# Shaping a minibinder for a YokE-like PH domain protein

The target is a YokE-like PH domain-containing protein from Flavobacteriaceae, possibly a single domain of it. Its site combines helices, strands and loops, with aromatic and aliphatic patches beside charged side chains.

Target sequence: MKKRKENIKKQILKKLEYYRKERGITFFDNPNHHFKENIILDDNELEVLSIKLNRSRKILITTKYIYFINKNILTKILGKDIDRFDYMEFINGEEIIESKSKIKIKLFRFKMYFRIGSYRIVKKDGSFTELTIWKTQFADCLNECVKKLKFVGNKYEAI

Starting minibinder, 89 residues: MLEELRRYFRSPRQRRIFDEFVDAVERGNAVRALYLFVRLANENPGFVRGLYEVYRRMEDDIGDDSVESVRERHTVRQVLYNYSRLARQ

In silico complex, binder last:
Amino acid sequence: MKKRKENIKKQILKKLEYYRKERGITFFDNPNHHFKENIILDDNELEVLSIKLNRSRKILITTKYIYFINKNILTKILGKDIDRFDYMEFINGEEIIESKSKIKIKLFRFKMYFRIGSYRIVKKDGSFTELTIWKTQFADCLNECVKKLKFVGNKYEAI
Amino acid sequence: MLEELRRYFRSPRQRRIFDEFVDAVERGNAVRALYLFVRLANENPGFVRGLYEVYRRMEDDIGDDSVESVRERHTVRQVLYNYSRLARQ
Repeated sequence: MKKRKENIKKQILKKLEYYRKERGITFFDNPNHHFKENIILDDNELEVLSIKLNRSRKILITTKYIYFINKNILTKILGKDIDRFDYMEFINGEEIIESKSKIKIKLFRFKMYFRIGSYRIVKKDGSFTELTIWKTQFADCLNECVKKLKFVGNKYEAI
Repeated sequence: MLEELRRYFRSPRQRRIFDEFVDAVERGNAVRALYLFVRLANENPGFVRGLYEVYRRMEDDIGDDSVESVRERHTVRQVLYNYSRLARQ
């Protein structure tokens, strides 16, 4: 029971090791390393990582919640309340999968398409948090966090 | 698996391009993977849905936390995400 939160943290950190090199993502491996924000954690909650989106926006990941900070406004989503993470362009992309038009590629423009995107964290009650994320690596990291928190939340919090 | 998608291509040239695409995904080279994907998709549009269906199975595999698996999922997500943006321009 007391080891459960530490095991969850270890699992999340291992899953996200690919993103450790990413500038703007901070891993909280060391038990003495804490969020700079004054967030009161639950007894069964540990700090895992943070994603600095820009000067005013930050995402904090624990073993239990996803916290969103926007200009000192703090909101949070409990892992077990999550239904899914949507890449909004994928929804449109499903419609495009049936397109028969050939795509012409100008190679020098590919880097421009790896830019700002729109995403949603959709809760089981149908409500959602909409996110505009400049760097797709941040969005993908968040997606992996969302999946893991949903899984552990449903497994351990529903009882 | 990505390898099952090889069946979409029959010519030796197309299969060489497909094998390069798989290598780019395994290395995490999203820019090269996207370029190769568009070339392959232009030759067989059914490949686009094929990759999407493989990707959905990759997303459902919660137990595979290896760095290699995360890199592959990340790269395939980037390919599909940016393909949809290219297709809409």

The binder meets this site mainly through helices 3, 4 and 5. All structures and effects here are computed predictions, and real binding may differ. Each mutant is made from, and compared with, the best design so far, called the incumbent.

## Proline 45 to arginine

Binder Pro45, in helix 4, has no steady target contact. What does arginine do here?

The predicted effect is positive, and the change stays. Arg45 hydrogen-bonds to the backbone of target Ile96 and rests against Ile97, probably because it spans a gap that proline cannot.

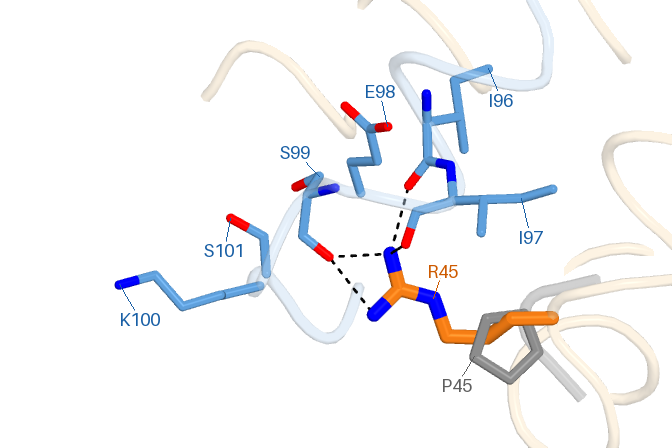
Proline 45 (gray) to arginine (orange), with target residues Ile96 to Ser101 (blue). Throughout, dashed lines are the polar contacts of just the one model drawn; the text follows the consensus of the predictions, so the two can differ.

## Valine 31 to arginine, tyrosine 55 to tryptophan, glutamate 59 to asparagine

Binder Val31, in helix 3, touches target Arg109 and Tyr113. In helix 4, Tyr55 grazes target Phe90, while Glu59 pairs with target Lys147 near the like-charged Glu144. How do these changes fare together?

Their predicted effect is positive, and all are kept. Arg31 meets target Met112, Trp55 covers target Tyr87 and Phe90, and Asn59 hydrogen-bonds to target Asn143 and Lys147. Broader packing and less repulsion may help, though this mutant cannot apportion credit.

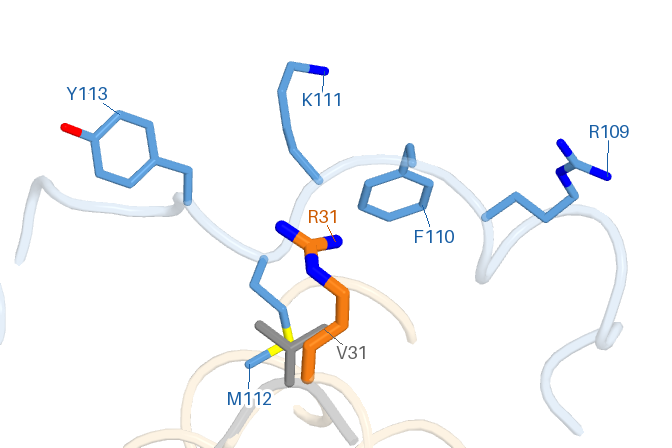
Valine 31 to arginine, with target Arg109 to Tyr113.

## Glutamine 89 to serine

Gln89 ends the binder and has no lasting target partner. Does a shorter side chain matter?

The predicted effect is neutral, so the incumbent stands. Serine finds no partner either, which likely explains it.

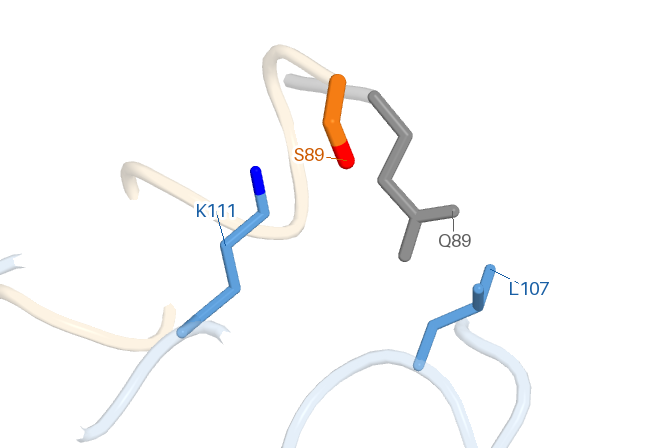
Glutamine 89 to serine, with target Leu107 and Lys111.

## Asparagine 59 to glutamate

Binder Asn59 hydrogen-bonds to target Asn143 and Lys147. What if glutamate returns?

This reversal has a negative predicted effect and is dropped. Glu59 forms a salt bridge with Lys147 but loses the bond to Asn143. Bringing a negative charge near target Glu144 may also offset the attraction.

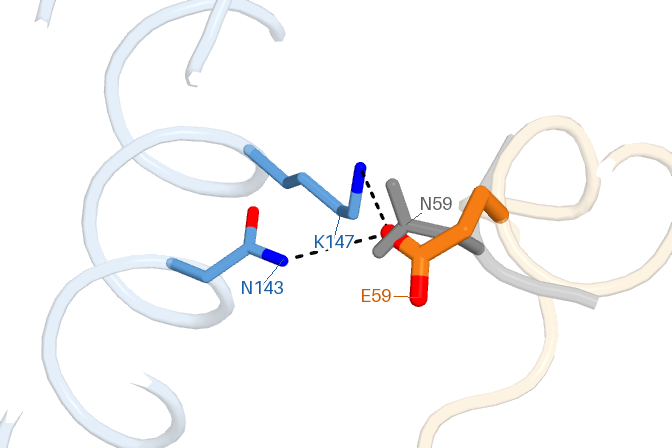
Asparagine 59 to glutamate, with target Asn143 and Lys147.

## Tyrosine 83 to phenylalanine

Binder Tyr83, in helix 5, lies against target Ile96 and Ile103. What follows from removing its hydroxyl?

The predicted effect is strongly negative, and tyrosine stays. No reliable bound arrangement emerges. Tyrosine's packing contacts do not explain why the hydroxyl matters so much.

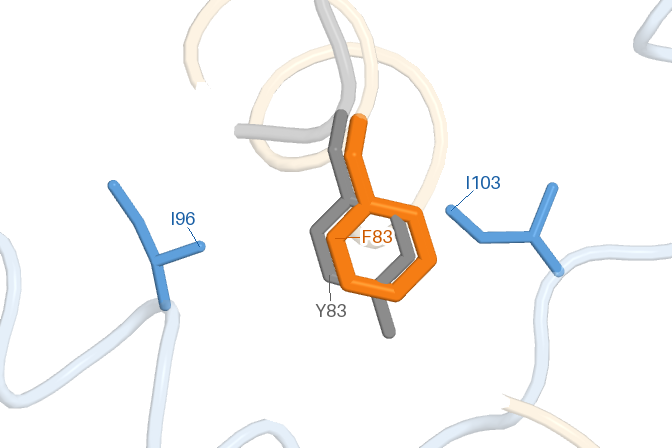
Tyrosine 83 to phenylalanine, overlaid on the incumbent's pose, with target Ile96 and Ile103.

## Arginine 39 to tyrosine, valine 48 to leucine, leucine 80 to histidine

Binder Arg39 (helix 3) and Val48 (helix 4) brush target Ile105 and Ile96 respectively, while Leu80 (helix 5) rests on target Phe90. How does the site take their replacements?

The set is rejected, with a strongly negative predicted effect and an uncertain placement. Polar histidine may suit Phe90 poorly, but any of the changes could be responsible.

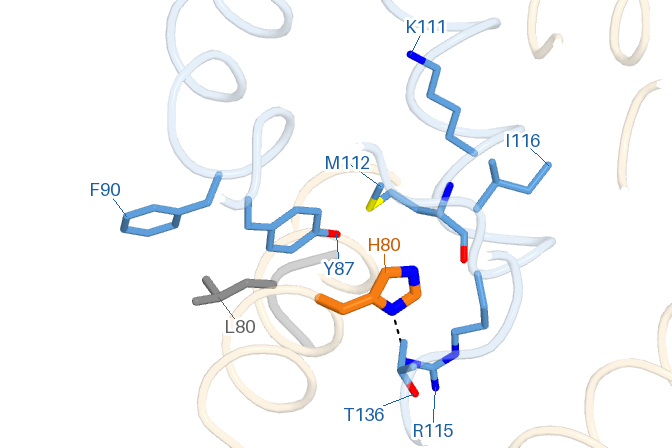
Leucine 80 to histidine, with target residues including Tyr87 and Phe90.

## Tryptophan 55 to tyrosine

Binder Trp55 lies across target Tyr87 and Phe90. What happens with the original, smaller ring?

The predicted effect is large and negative, so tryptophan remains. Tyr55 only skims those residues and target Asn143, suggesting that the patch needs tryptophan's broad face.

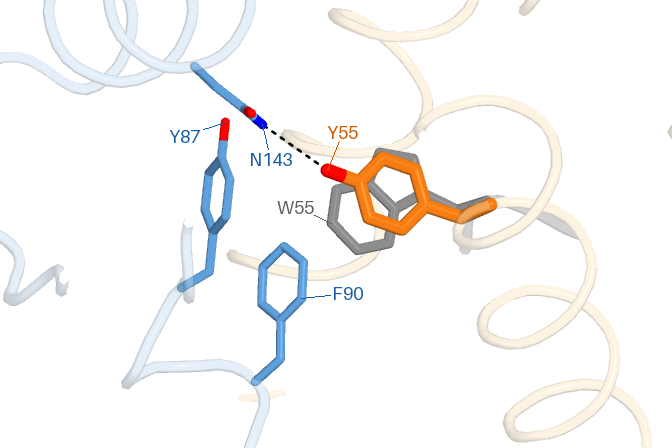
Tryptophan 55 to tyrosine, with target Tyr87, Phe90 and Asn143.

## Tryptophan 55 to arginine

Arginine can also stack on aromatic rings. How does it do in place of binder Trp55, against target Tyr87 and Phe90?

Here too the predicted effect is strongly negative, and the incumbent holds. The mutant cannot be placed with confidence. Arginine plausibly offers too little nonpolar surface.

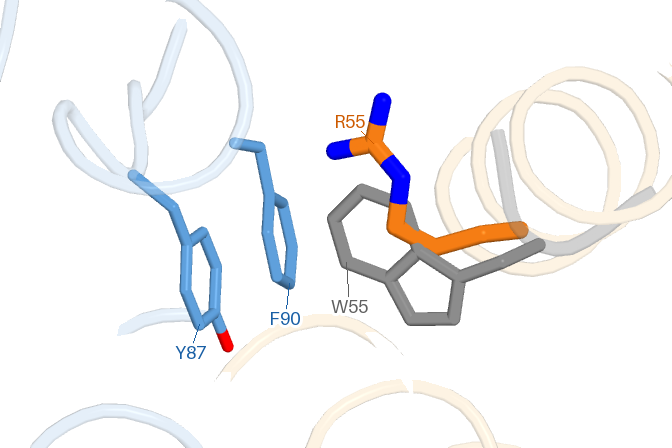
Tryptophan 55 to arginine, with target Tyr87 and Phe90.

## Asparagine 59 to threonine, valine 67 to arginine, tyrosine 81 to tryptophan

Binder Asn59 bonds to target Asn143 and Lys147. In helix 5, Val67 grazes target Glu17 and Tyr18, while Tyr81 touches target Glu89 and Thr136 and hydrogen-bonds to the Ile116 backbone. What comes of changing them together?

A strongly negative predicted effect rules this mutant out. Its complex is too uncertain to interpret. Lost hydrogen bonds or added bulk could contribute, but no single change can be blamed.

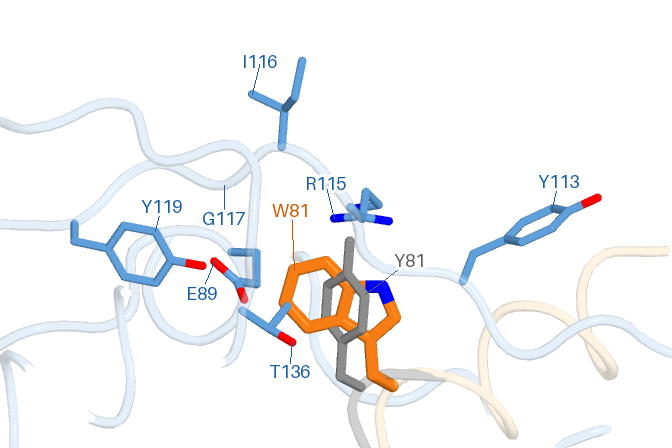
Tyrosine 81 to tryptophan, with target residues including Glu89, Ile116 and Thr136.

## Serine 84 to tyrosine

Binder Ser84, in helix 5, touches target Ile96. What does a much larger side chain do?

Its predicted effect is positive, making this the incumbent. Tyr84 settles against target Phe90, Gly93 and Ile97, probably using the room that glycine leaves. Binder helix 3 also shifts its contacts toward target Lys104 and Leu107.

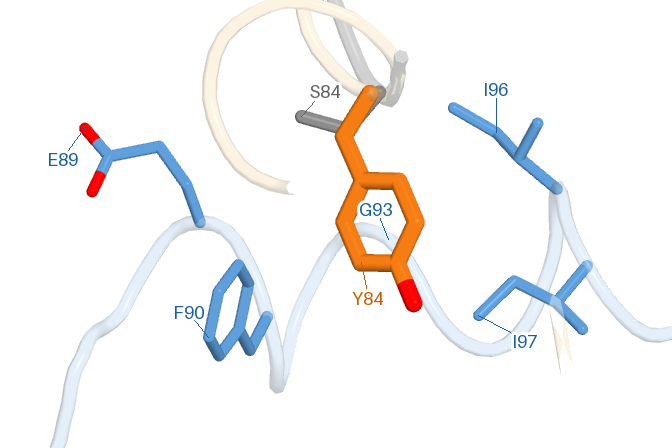
Serine 84 to tyrosine, with target residues including Phe90, Gly93 and Ile97.

## Arginine 77 to histidine

Binder Arg77, in helix 5, lies along target Tyr87 and Phe90 and forms a salt bridge with Asp140. How does histidine compare?

Arginine stays, as the predicted effect is strongly negative. His77 keeps the aromatic contacts and touches target Thr136, but a hydrogen bond replaces the salt bridge. Histidine is usually uncharged, so lost attraction is a likely cause.

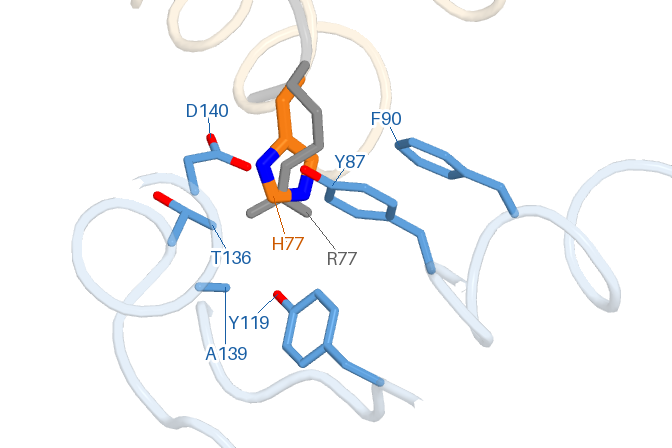
Arginine 77 to histidine, with target residues including Tyr87, Phe90 and Asp140.

## Histidine 74 to tyrosine

Binder His74, in helix 5, sits among target Tyr18, Gln137 and Asp140, hydrogen-bonding to the last. What does tyrosine bring?

The predicted effect is negative, and histidine is retained. Tyr74 bonds to target Asn143 and Glu144 instead and leaves Tyr18 and Gln137, perhaps because it is too long for histidine's niche.

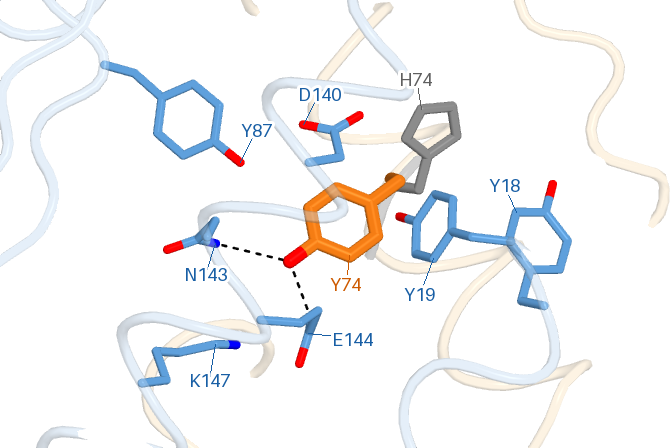
Histidine 74 to tyrosine, with target residues including Tyr18, Asp140, Asn143 and Glu144.

## Asparagine 59 to aspartate

Binder Asn59 engages target Asn143 and Lys147. What if it keeps its shape but gains a charge?

The change is discarded for a negative predicted effect. Asp59 still bonds to Asn143 and forms a salt bridge with Lys147. Since both acids fall short, charge itself may be the problem, possibly through nearby target Glu144.

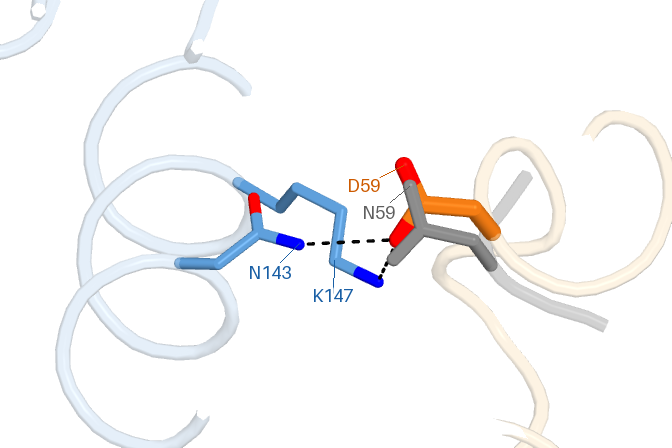
Asparagine 59 to aspartate, with target Asn143 and Lys147.

## Alanine 87 to phenylalanine

Binder Ala87, late in helix 5, touches target Ile96 and Ile103. What difference does a hydrophobic ring make?

The predicted effect is roughly neutral, and alanine stays. Phe87 holds no steady target contact, so its extra surface apparently goes unused.

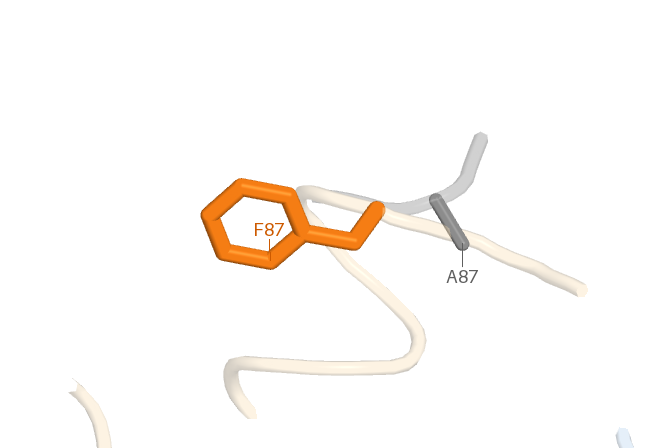
Alanine 87 to phenylalanine, with the earlier binder overlaid on the new pose and no target residue near enough to draw.

## Glutamine 78 to methionine, arginine 85 to phenylalanine

In binder helix 5, Gln78 hydrogen-bonds to target Tyr113 and Thr136, while Arg85 touches target Phe114 and bonds to the Ile116 backbone. How do nonpolar replacements fare?

Together they have a positive predicted effect, and both carry forward. Met78 nestles against target Met112, Tyr113 and Thr136, and Phe85 against target Phe110 and Arg115. This largely loop-built patch seems to favor nonpolar packing, though neither change is tested alone.

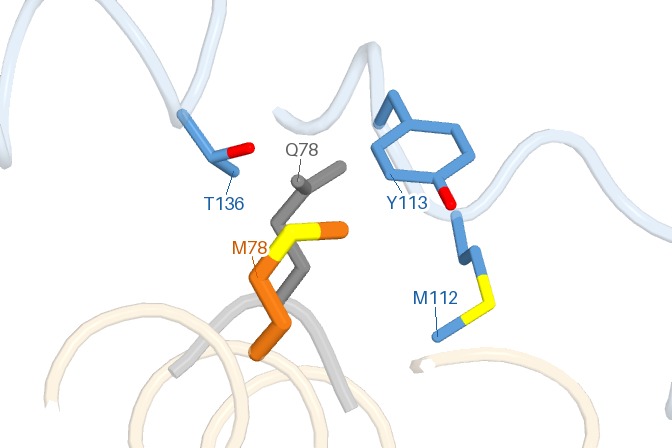
Glutamine 78 to methionine, with target Met112, Tyr113 and Thr136.

## Arginine 31 to valine

Binder Arg31 leans on target Met112. What does restoring valine do?

The predicted effect is neutral, leaving the incumbent in place. Val31 touches target Arg109 and Met112, so arginine's charge appears dispensable here.

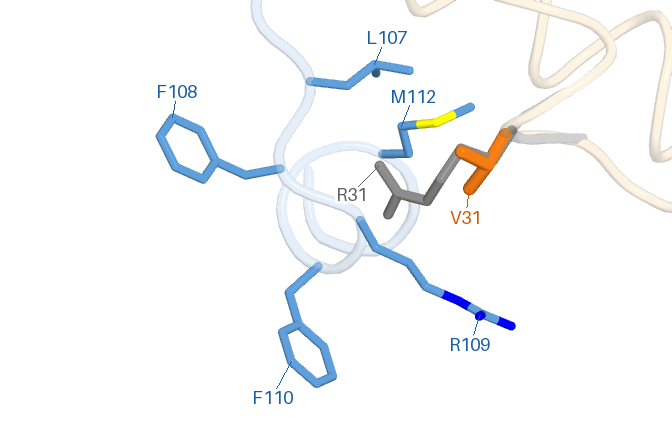
Arginine 31 to valine, with target residues including Arg109 and Met112.

## What this target wants from a binder

The best design overall carries Arg31, Arg45, Trp55, Asn59, Met78, Tyr84 and Phe85. Relative to the start, their combined predicted effect is strongly positive.

Final sequence: MLEELRRYFRSPRQRRIFDEFVDAVERGNARRALYLFVRLANENRGFVRGLYEVWRRMNDDIGDDSVESVRERHTVRMVLYNYYFLARQ

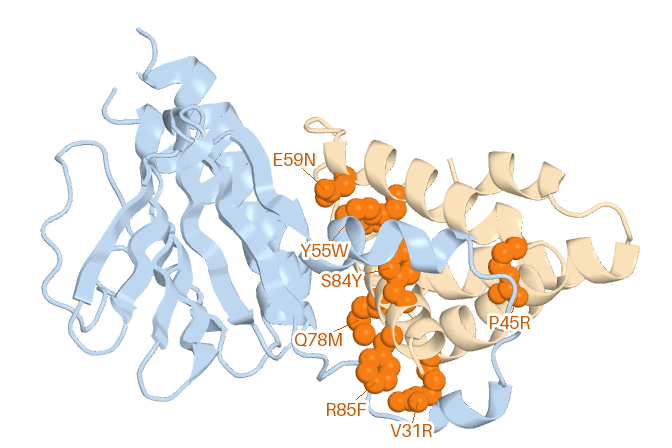
The final complex, with the target pale blue, the binder pale orange and changed side chains as orange spheres.

The predictions favor large aromatics around target Phe90, supplied by binder Trp55 and Tyr84. Near target Asp140, they prefer a positively charged arginine at binder position 77 and a compact histidine at 74. Target Asn143 and Lys147 are best met by a neutral amide at binder position 59. Binder Arg45 offers reach, finally bonding to the backbone of target Ser99 and Ser101, while the nonpolar pair Met78 and Phe85 suits the target loop around Met112. Binder Tyr83 is favored with its hydroxyl intact.

The predictions disfavor tyrosine or arginine at binder position 55, and acids at 59 despite their salt bridges. Binder Leu80 and Tyr81 merit caution, although they are changed only in groups. Binder positions 31, 87 and 89 tolerate the alternatives tried.